The binder covers a largely helical surface of an ArsR/SmtB family transcription factor from Microbacterium. One helix runs through the middle of the site, offering small polar side chains near one end and aliphatic ones and an aspartate toward the other. Charged residues on neighboring helices and a proline-containing loop form the rim.

Target sequence: MPGFVPTPLGENVEAAIDILGNRIRVAILGYLQAHGPALRGEIATALGLVPGTVSSQLGVLLDAGVITTDPPAEQIRPGSRVRYVAVPERIDHLYLTLGQALGVTVDR

The binder is an antibody Fv, starting from: VH: QVQLVESGGGLVQPGGSLRLSCAASGLTFEFLYSNWVRQAPGKGLEWVSVISLIGKTNYADSVKGRFTISRHNSKNTLYLEMNSLRPEDTAVYYCARNYNEDNDNDSVWGQGTTVTVSS VL: DIQLTQSPSSLSASVGDRVTITCQASQDIDTYLNWYQQKPGKAPKLLIYDATYLQTGVPSRFSASGSGTDFTFTISSLQPEDIATYYCQHEDYYPGYRWTFGGGTKVEIK

Here is the predicted structure of the unmutated complex.
């Protein structure tokens, strides 16, 4: 028989844990929400991170759709100054998914 | 600190199939993305496939439709399912997995497993 | 698609020599360029990430610079253990994490 395999918590809950369960990703999302769109270098400086670390974490956030770029990815050209932009509705969705899984009542 | 070990390579005829595995051992970090990279005898490195933290995948054009990257639910073991193998798929196959540690961006590689496709 | 052109494809140098390898990207890739070392019969090893940052444990004789399309990798004083093939590598950070490798530069002791 295979070794220990944890029971999944459901696709939406697992995604919320994967994305929000990291200090750097939460810090990046918090920064972008507080300060608006930002360049990679601005995020790195503000958070005390090397640019390569920020780049890899931004990739995770983009892949999850919780941030996007300005200009949009299809419009990026050589020399573009790419800014990263939080997507509040998708961030809210992950947050509320965790709240529901924890049994926390969210009044609107 | 983390070590990757590939397995499942071997000799197979054209049109055949193999499944490669890459197991992580030691101190394990959150792998942000994981790749298969191959190297034909005497040639350079060729990217094959990636799986992201949240399970999205991408493939080199040369293998798309024939190869499938996947991972165990624990995310500790990476797989490459190879179907419709061709002689040009002959290579050493490496897994490479990326993580952050102490504000460092790091990539760890296995030692490779050899796939030979010939009559 | 991004293409990386490394120069030279091979070189021979004496122990103690300064060795320089270049990598040109087909379009602006900012600082999203890494350098790998592959010794014969071994897996590639990451030496430098994000164009200029030395990986932990990599000797200080290794360095790199560049941004945009032109990147340079330098060994300030070649040692016998530096015999290897060196690759530049771009990680297309979005979307999909596609990787591109340069053609490699084989470094030998003459």
């Amino acid at each position: 028989m295979p070794g220990f395999v944890p029971t999944p918590l459901g696709e939406n809950v697992e995604a919320a844990i994967d994305i929000l369960g990291n200090r750097i990703r939460v810090a990046i999302l918090g920064y972008l929400q507080a300060h608006g769109p930002a360049l990679r270098g601005e995020i790195a400086t503000a958070l005390g991170l090397v640019p390569g670390t920020v780049s890899s974490q931004l990739g995770v956030l983009l892949d999850a759709g919780v941030i996007t770029t300005d200009p949009p990815a299809e419009q990026i050209r050589p020399g573009s100054r790419v800014r990263y932009v939080a997507v509040p509705e998708r961030i809210d969705h992950l947050y509320l998914t965790l709240g529901q899984a924890l049994g926390v009542t969210v009044d609107r | 600190q983390v070590q990757l070990v590939e397995s499942g390579g071997g000799l197979v005829q054209p049109g055949g199939s193999l499944r490669l595995s890459c197991a992580a051992s030691g101190l394990t970090f959150e792998f942000l993305y994981s790749n298969w990279v191959r190297q034909a005898p005497g040639k350079g490195l060729e990217w094959v496939s990636v799986i992201s933290l949240i399970g999205k995948t991408n493939y080199a054009d040369s293998v798309k439709g024939r190869f499938t990257i996947s991972r165990h639910n624990s995310k500790n073991t990476l797989y490459l399912e190879m179907n419709s193998l061709r002689p040009e798929d002959t290579a050493v196959y490496y897994c490479a997995r990326n993580y952050n540690e102490d504000n460092d961006n790091d990539s760890v590689w296995g030692q490779g497993t050899t796939v030979t496709v010939s009559s | 698609d991004i293409q990386l052109t490394q120069s030279p494809s091979s070189l021979s140098a004496s122990v103690g020599d300064r060795v320089t390898i270049t990598c040109q990207a087909s379009q602006d890739i900012d600082t999203y360029l890494n350098w790998y070392q592959q010794k014969p019969g071994k897996a590639p090893k990451l030496l430098i990430y994000d164009a200029t940052y030395l990986q932990t444990g990599v000797p200080s004789r290794f360095s790199a610079s560049g941004s945009g399309t032109d990147f340079t990798f330098t060994i300030s004083s070649l040692q016998p253990e530096d015999i290897a093939t060196y690759y530049c590598q771009h990680e297309d950070y979005y979307p999909g994490y596609r990787w591109t490798f340069g053609g490699g530069t084989k470094v030998e002791i003459k």

All structures and verdicts on binding here are computed, not measured. Binder residues carry H: or L: for the heavy or light chain, and target residues have no prefix. Numbering is sequential along each chain, not by an antibody scheme. Each mutant is made from and compared with the template, the best design so far.

The first mutant, H:L32D/H:I54N, makes two aliphatic residues polar. H:L32 in CDR-H1 lies against S56, Q57 and V60 on the central helix, and H:I54 in CDR-H2 touches I19, D63 and A64. Predicted affinity falls sharply, and no reliable binding mode emerges. Loss of nonpolar cover over the helix is a plausible cause, though the two substitutions cannot be separated.

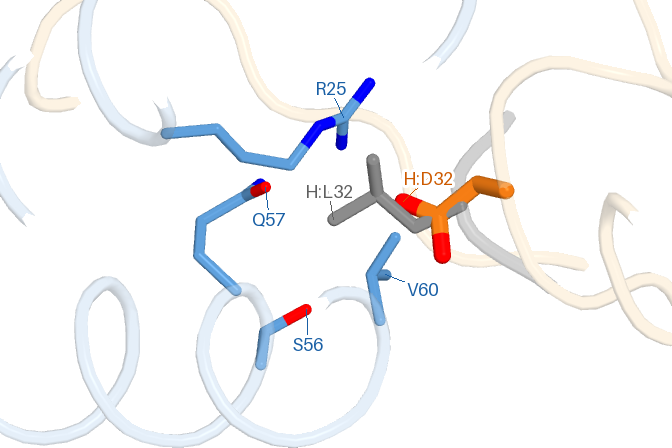
H:L32D beside R25, S56, Q57 and V60, with the old side chain gray, the new one orange and target residues blue. Here and below, any dashes link polar atoms that lie close in one sampled model; the text follows the consensus of the predictions, so the two can differ.

H:L53S/H:N100S shortens a CDR-H2 leucine that rests on V60 and a CDR-H3 asparagine that touches T53 and hydrogen-bonds to S56 and Q57. The pair is strongly disfavored by the calculation, which cannot place the Fv with confidence. Serine may be too short to do either job.

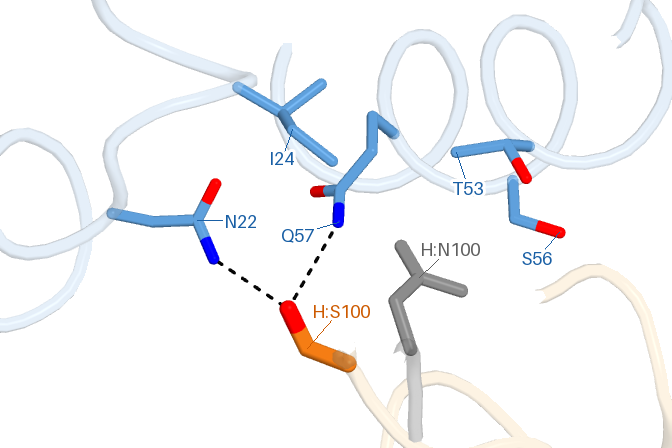
H:N100S with target residues N22, I24, T53, S56 and Q57.

In H:L32N/L:Y32Q, amides replace the leucine over S56, Q57 and V60 and a CDR-L1 tyrosine that grazes R40, S55 and Y84. This mutant ranks lower. H:N32 keeps only the V60 contact, and CDR-H3 loses links to G52 and T53, although H:K56 and L:Y97 gain interactions with D63. Asparagine probably covers the helix less well than leucine.

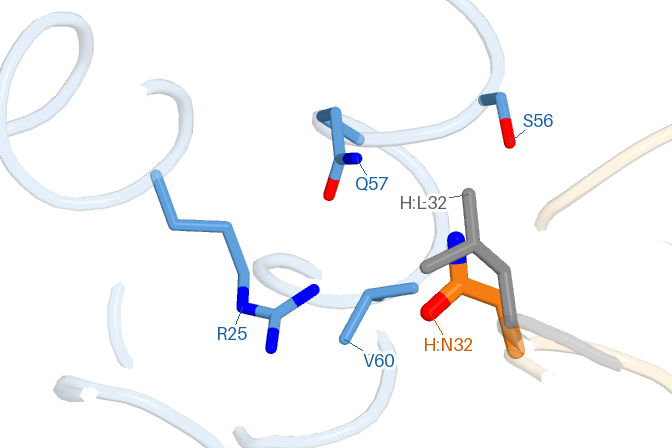
H:L32N shown with R25, S56, Q57 and V60.

Two carboxylates are exchanged in H:E30Y/L:D50L. H:E30 in CDR-H1 forms a salt bridge with R25 and a hydrogen bond with N22, while L:D50 in CDR-L2 pairs with R40. The predicted effect is strongly negative, and the position of the Fv becomes uncertain. Neither replacement can balance an arginine's charge, which suggests that at least one of these ion pairs matters.

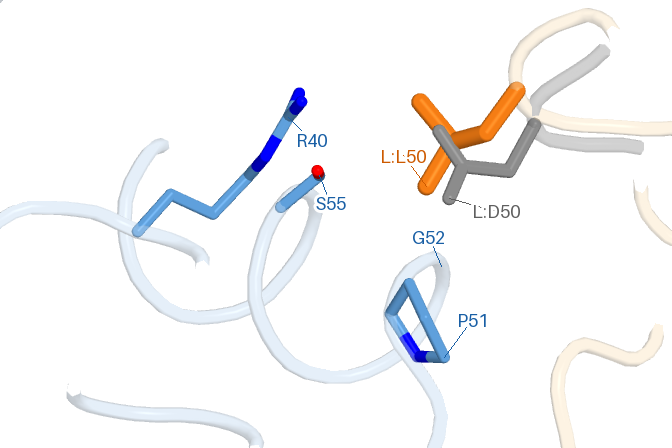
L:D50L near target R40, P51, G52 and S55.

H:I54F/L:R98Y introduces two aromatic rings. The isoleucine touches I19, D63 and A64, whereas the CDR-L3 arginine has no persistent target contact. The pair is predicted to boost binding and becomes the template. H:F54 spreads across D18, I19, V60 and A64, and L:Q27 reaches P78, although hydrogen bonds from H:K56, H:N100 and L:D28 disappear. The ring may better fill the space between two helices, but an indirect contribution from L:Y98 cannot be excluded.

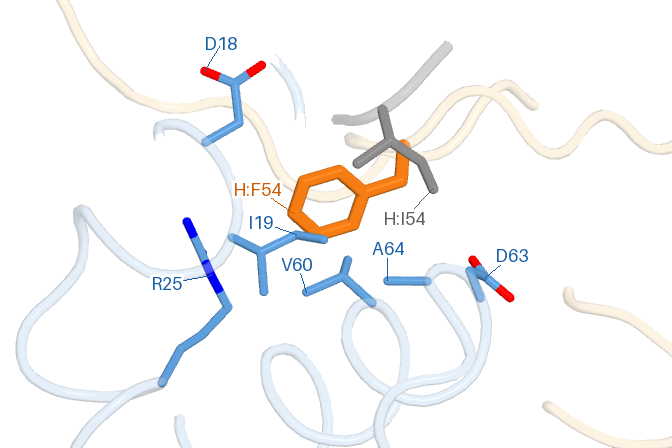
H:I54F among D18, I19, R25, V60, D63 and A64.

On this template, H:N105L/L:D50E alters the CDR-H3 asparagine lying against G52 and lengthens the acid paired with R40. It ranks far lower, with no dependable model of the complex. Since the charge is preserved, the trouble may be the geometry of the longer acid, the loss of a polar group beside G52, or both.

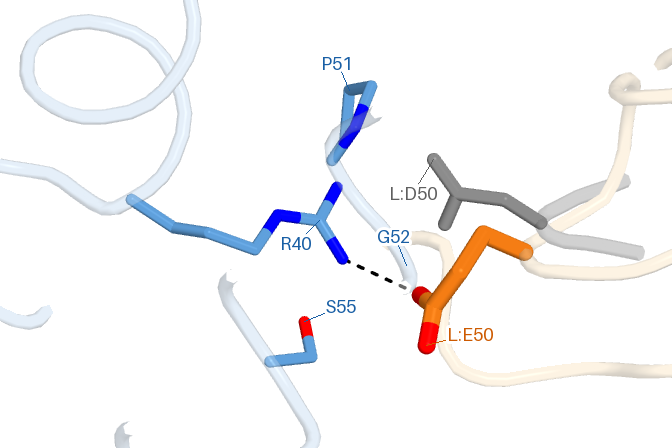
L:D50E with R40, P51, G52 and S55 of the target.

H:L32F/L:D28G enlarges the leucine over S56, Q57 and V60 and removes a CDR-L1 side chain that touches P78. Predicted affinity falls steeply. H:F32 retains S56 and V60 but not Q57, and L:G28 only brushes P78 and G79. The hydrogen bonds from H:E30 to N22 and from H:N103 to G48 also go, so the ring may be displacing the surrounding loops.

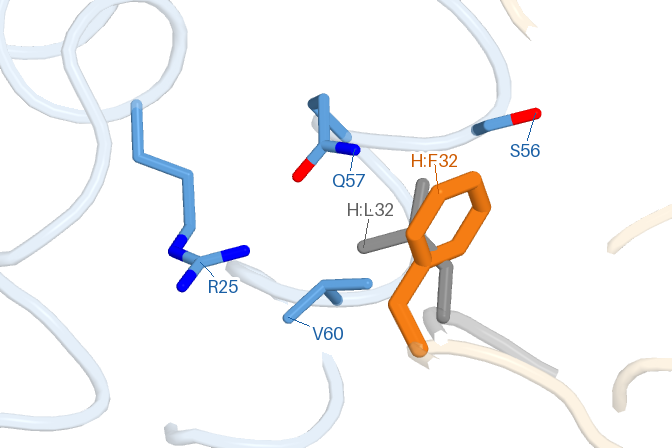
H:L32F alongside R25, S56, Q57 and V60.

Next comes H:Y33S/L:D50S. H:Y33 in CDR-H1 lies along S56, G59 and V60 and hydrogen-bonds to the backbone of the latter two, while L:D50 is the partner of R40. The calculation strongly disfavors this mutant and finds no convincing arrangement for it. Serine presumably replaces neither a ring lying close against the helix at a glycine nor a charge facing an arginine.

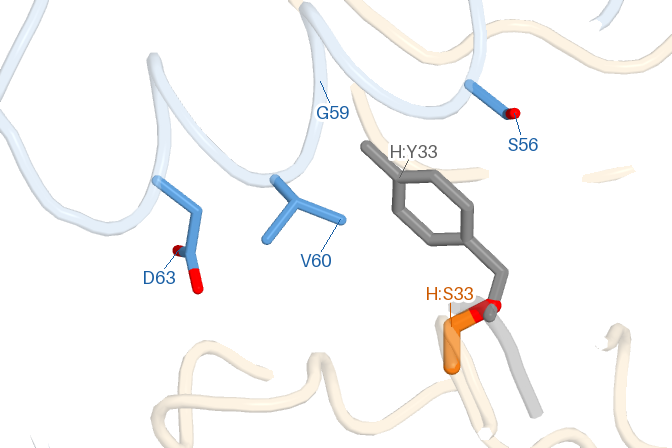
H:Y33S with target residues S56, G59, V60 and D63.

H:F54I/L:Y32D restores isoleucine where the ring touches D18, I19, V60 and A64, and puts an acid in place of the tyrosine now resting against R40. The predicted effect is negative. H:I54 reaches only D63 and A64. L:D32 forms a salt bridge with R40, but L:D50 loses its own, so the mutant appears to trade one ion pair for another while giving up nonpolar contact.

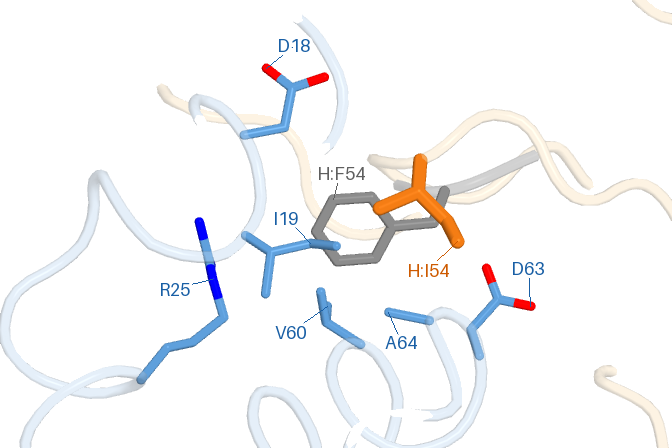
H:F54I shown with D18, I19, V60, D63 and A64.

H:F29E/H:D102G changes two residues at the margin: H:F29 in CDR-H1 has no lasting target contact, and H:D102 in CDR-H3 only skims I24. Predicted affinity rises, and both substitutions enter the template. Neither new residue engages the target any further, although H:N100 regains its hydrogen bond to S56 and loses contact with T53. The contacts do not clearly explain the gain.

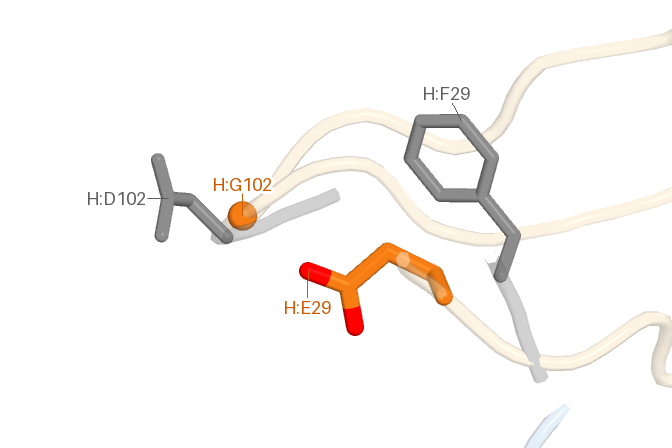
H:D102G and H:F29E, with no target residue near enough to be drawn.

In H:F54K/L:D50Y, lysine replaces the ring over D18, I19, V60 and A64, and tyrosine replaces the aspartate that pairs with R40 and now touches P51. The combination is predicted to diminish binding greatly, leaving no trustworthy placement. Likely costs are a charge on a partly hydrophobic patch and the removal of R40's counterion.

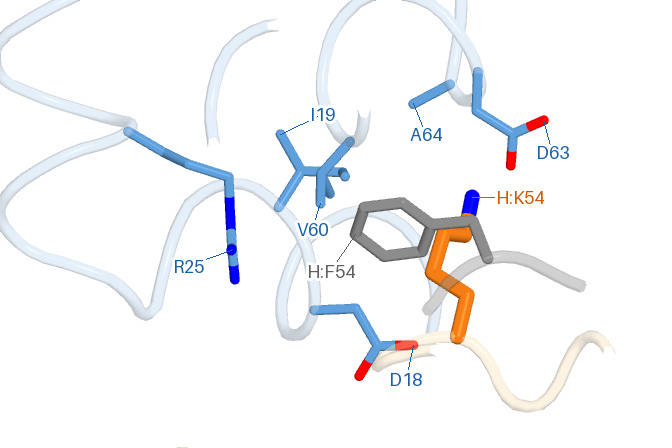
H:F54K amid D18, I19, R25, V60, D63 and A64.

H:F54I/L:Y32D recurs on the updated template, where H:F54 still spans D18, I19, V60 and A64 and L:Y32 still leans on R40. It again ranks lower. Isoleucine retreats to D63 and A64, and L:D32 takes the salt bridge from L:D50. The repetition suggests that a second acid here competes for R40 instead of adding to the first.

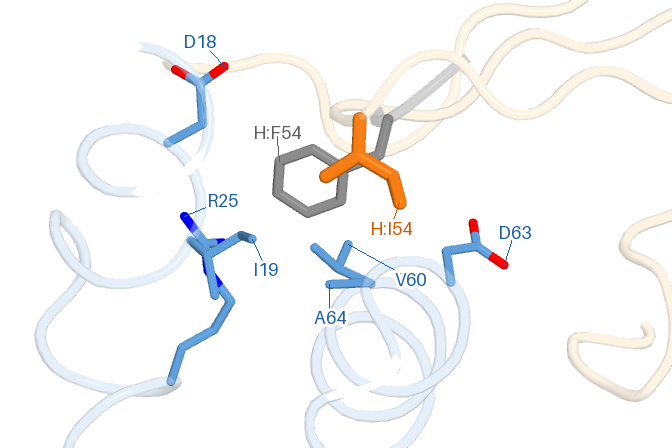
H:F54I beside target D18, I19, V60, D63 and A64.

L:D28N/L:D50G neutralizes two light-chain aspartates, one touching G79 and the other engaging R40 and P51. Predicted affinity falls. L:N28 shifts to P78, L:G50 makes no stable contact, and L:Y32 gains a hydrogen bond to R40. The missing salt bridge is the likelier cost, perhaps softened by that new bond.

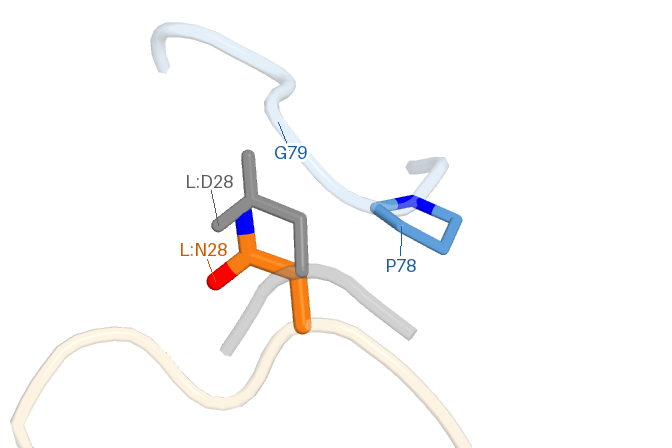
L:D28N next to target P78 and G79.

H:K56Y/L:D28N combines the same substitution beside G79 with replacement of the CDR-H2 lysine lying against D63. Predicted affinity is essentially unchanged, and the template stays. H:Y56 keeps the D63 contact, and L:N28 touches both P78 and G79. Unless their effects cancel, both substitutions are tolerated, which points further to L:D50G as the liability in the previous mutant.

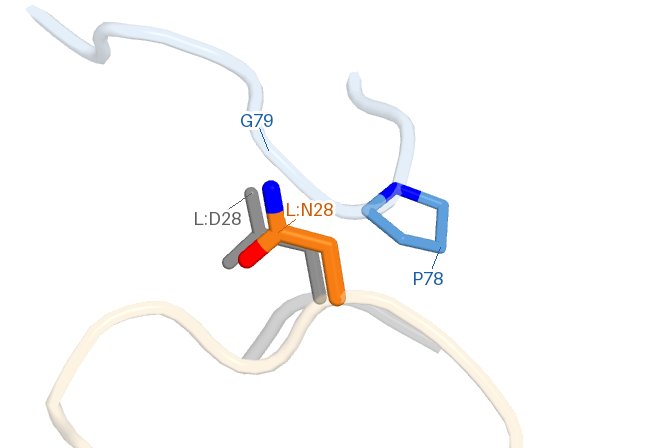
L:D28N with the target loop residues P78 and G79.

H:N100D/H:N105S acts within CDR-H3, where H:N100 hydrogen-bonds to S56 and Q57 and H:N105 to the backbone of G52. The mutant is disfavored by the calculation. H:D100 holds only Q57, and H:S105 makes just glancing contact with G52 and T53. Aspartate lacks the amide's hydrogen-bond donor and serine lacks its reach, and either could account for the decline.

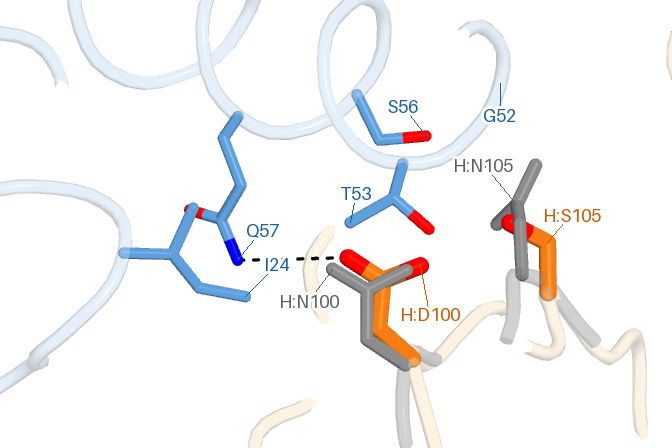
H:N100D and H:N105S with I24, G52, T53, S56 and Q57.

H:L32D/H:N103S changes the leucine over S56, Q57 and V60 together with a CDR-H3 asparagine that nestles against L49 and V50. That asparagine also hydrogen-bonds to the V50 backbone and, through its own backbone, to T53. The predicted effect is large and negative. H:D32 still touches V60 and bonds to R25 and Q57, but H:E30 and H:N100 lose those respective partners, and H:S103 disengages. The acid seems merely to take over existing interactions while CDR-H3 loses a foothold.

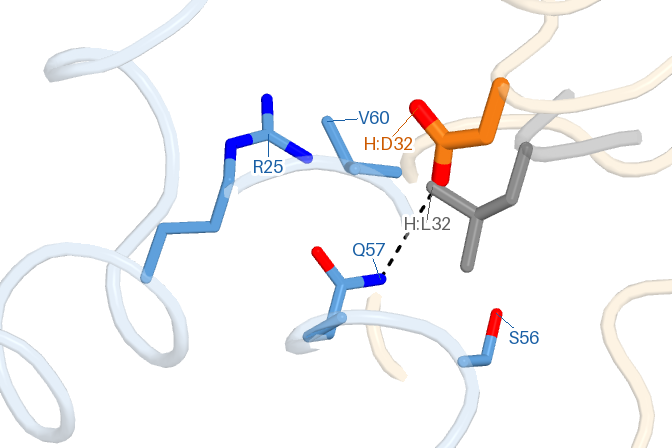
H:L32D with target residues R25, S56, Q57 and V60.

H:N105Q/L:D92N lengthens the amide bonded to the G52 backbone and neutralizes a CDR-L3 aspartate that makes no consistent target contact. The calculation favors this mutant, which becomes the template. H:Q105 keeps the hydrogen bond and also lies against G52, while L:P95 picks up I76. L:N92 itself stays off the target. Glutamine's extra reach may help, as may a small adjustment of CDR-L3.

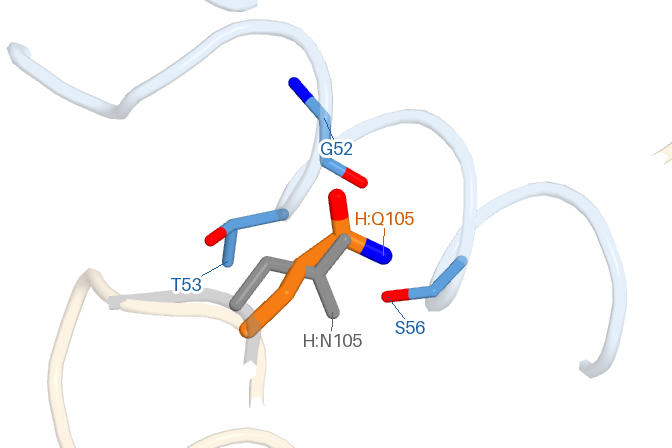
H:N105Q near G52, T53 and S56.

H:N103L/L:Y94M replaces the asparagine engaging L49, V50 and T53 and a CDR-L3 tyrosine spread over L62, T69, A73 and I76. The pair is predicted to diminish binding. H:L103 retains L49 and the backbone bond to T53 but loses V50. L:M94 misses T69, and L:P95 parts from I76. Hydrophobic bulk alone apparently reproduces neither the amide's hydrogen bond nor the ring's breadth.

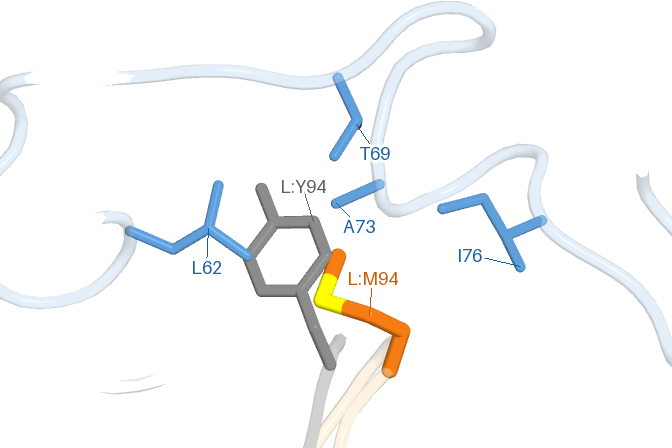
L:Y94M among L62, T69, A73 and I76.

The best design overall carries H:F29E/H:I54F/H:D102G/H:N105Q/L:D92N/L:R98Y. It ranks far higher than the start, and its interface is predicted with confidence. Its sequence is: VH: QVQLVESGGGLVQPGGSLRLSCAASGLTEEFLYSNWVRQAPGKGLEWVSVISLFGKTNYADSVKGRFTISRHNSKNTLYLEMNSLRPEDTAVYYCARNYNEGNDQDSVWGQGTTVTVSS VL: DIQLTQSPSSLSASVGDRVTITCQASQDIDTYLNWYQQKPGKAPKLLIYDATYLQTGVPSRFSASGSGTDFTFTISSLQPEDIATYYCQHENYYPGYYWTFGGGTKVEIK

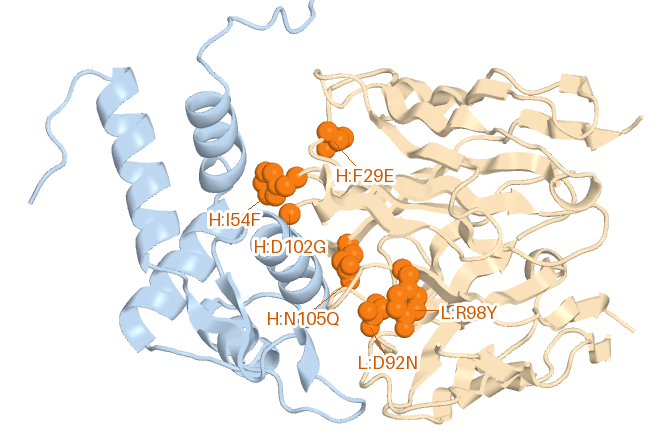
The whole final complex, with the target pale blue, the binder pale orange and side chains that differ from the start as orange spheres.

Against this target, the predictions favor a nonpolar cover around V60: leucines at H:32 and H:53, tyrosine at H:33, and phenylalanine at H:54 reaching across to I19. Toward the polar end of the central helix they favor neutral amides, with H:N100 at S56 and Q57, H:N103 at the V50 backbone and H:Q105 at G52. Around the rim, the preferred designs give each contacted arginine one acid, H:E30 for R25 and L:D50 for R40, with L:Y32 beside the latter pair and the broad ring of L:Y94 over L62, T69, A73 and I76. The bonds from H:S52 to D63 and from framework H:K75 to D18 persist but are untested, while H:56 and L:28 appear to allow some variation.

The predictions disfavor mutants that put polar or bulkier residues at H:32, remove the ring at H:33 or H:54, trade the CDR-H3 amides for serine or leucine, replace L:D50 even with glutamate, or add a rival acid near either arginine. Every substitution is made alongside another, so these preferences are inferences, firmest at H:32 and L:50, where several different replacements point the same way. Each favored mutant also changes a residue with no steady target contact, so those substitutions are worth carrying along even though their role is unexplained.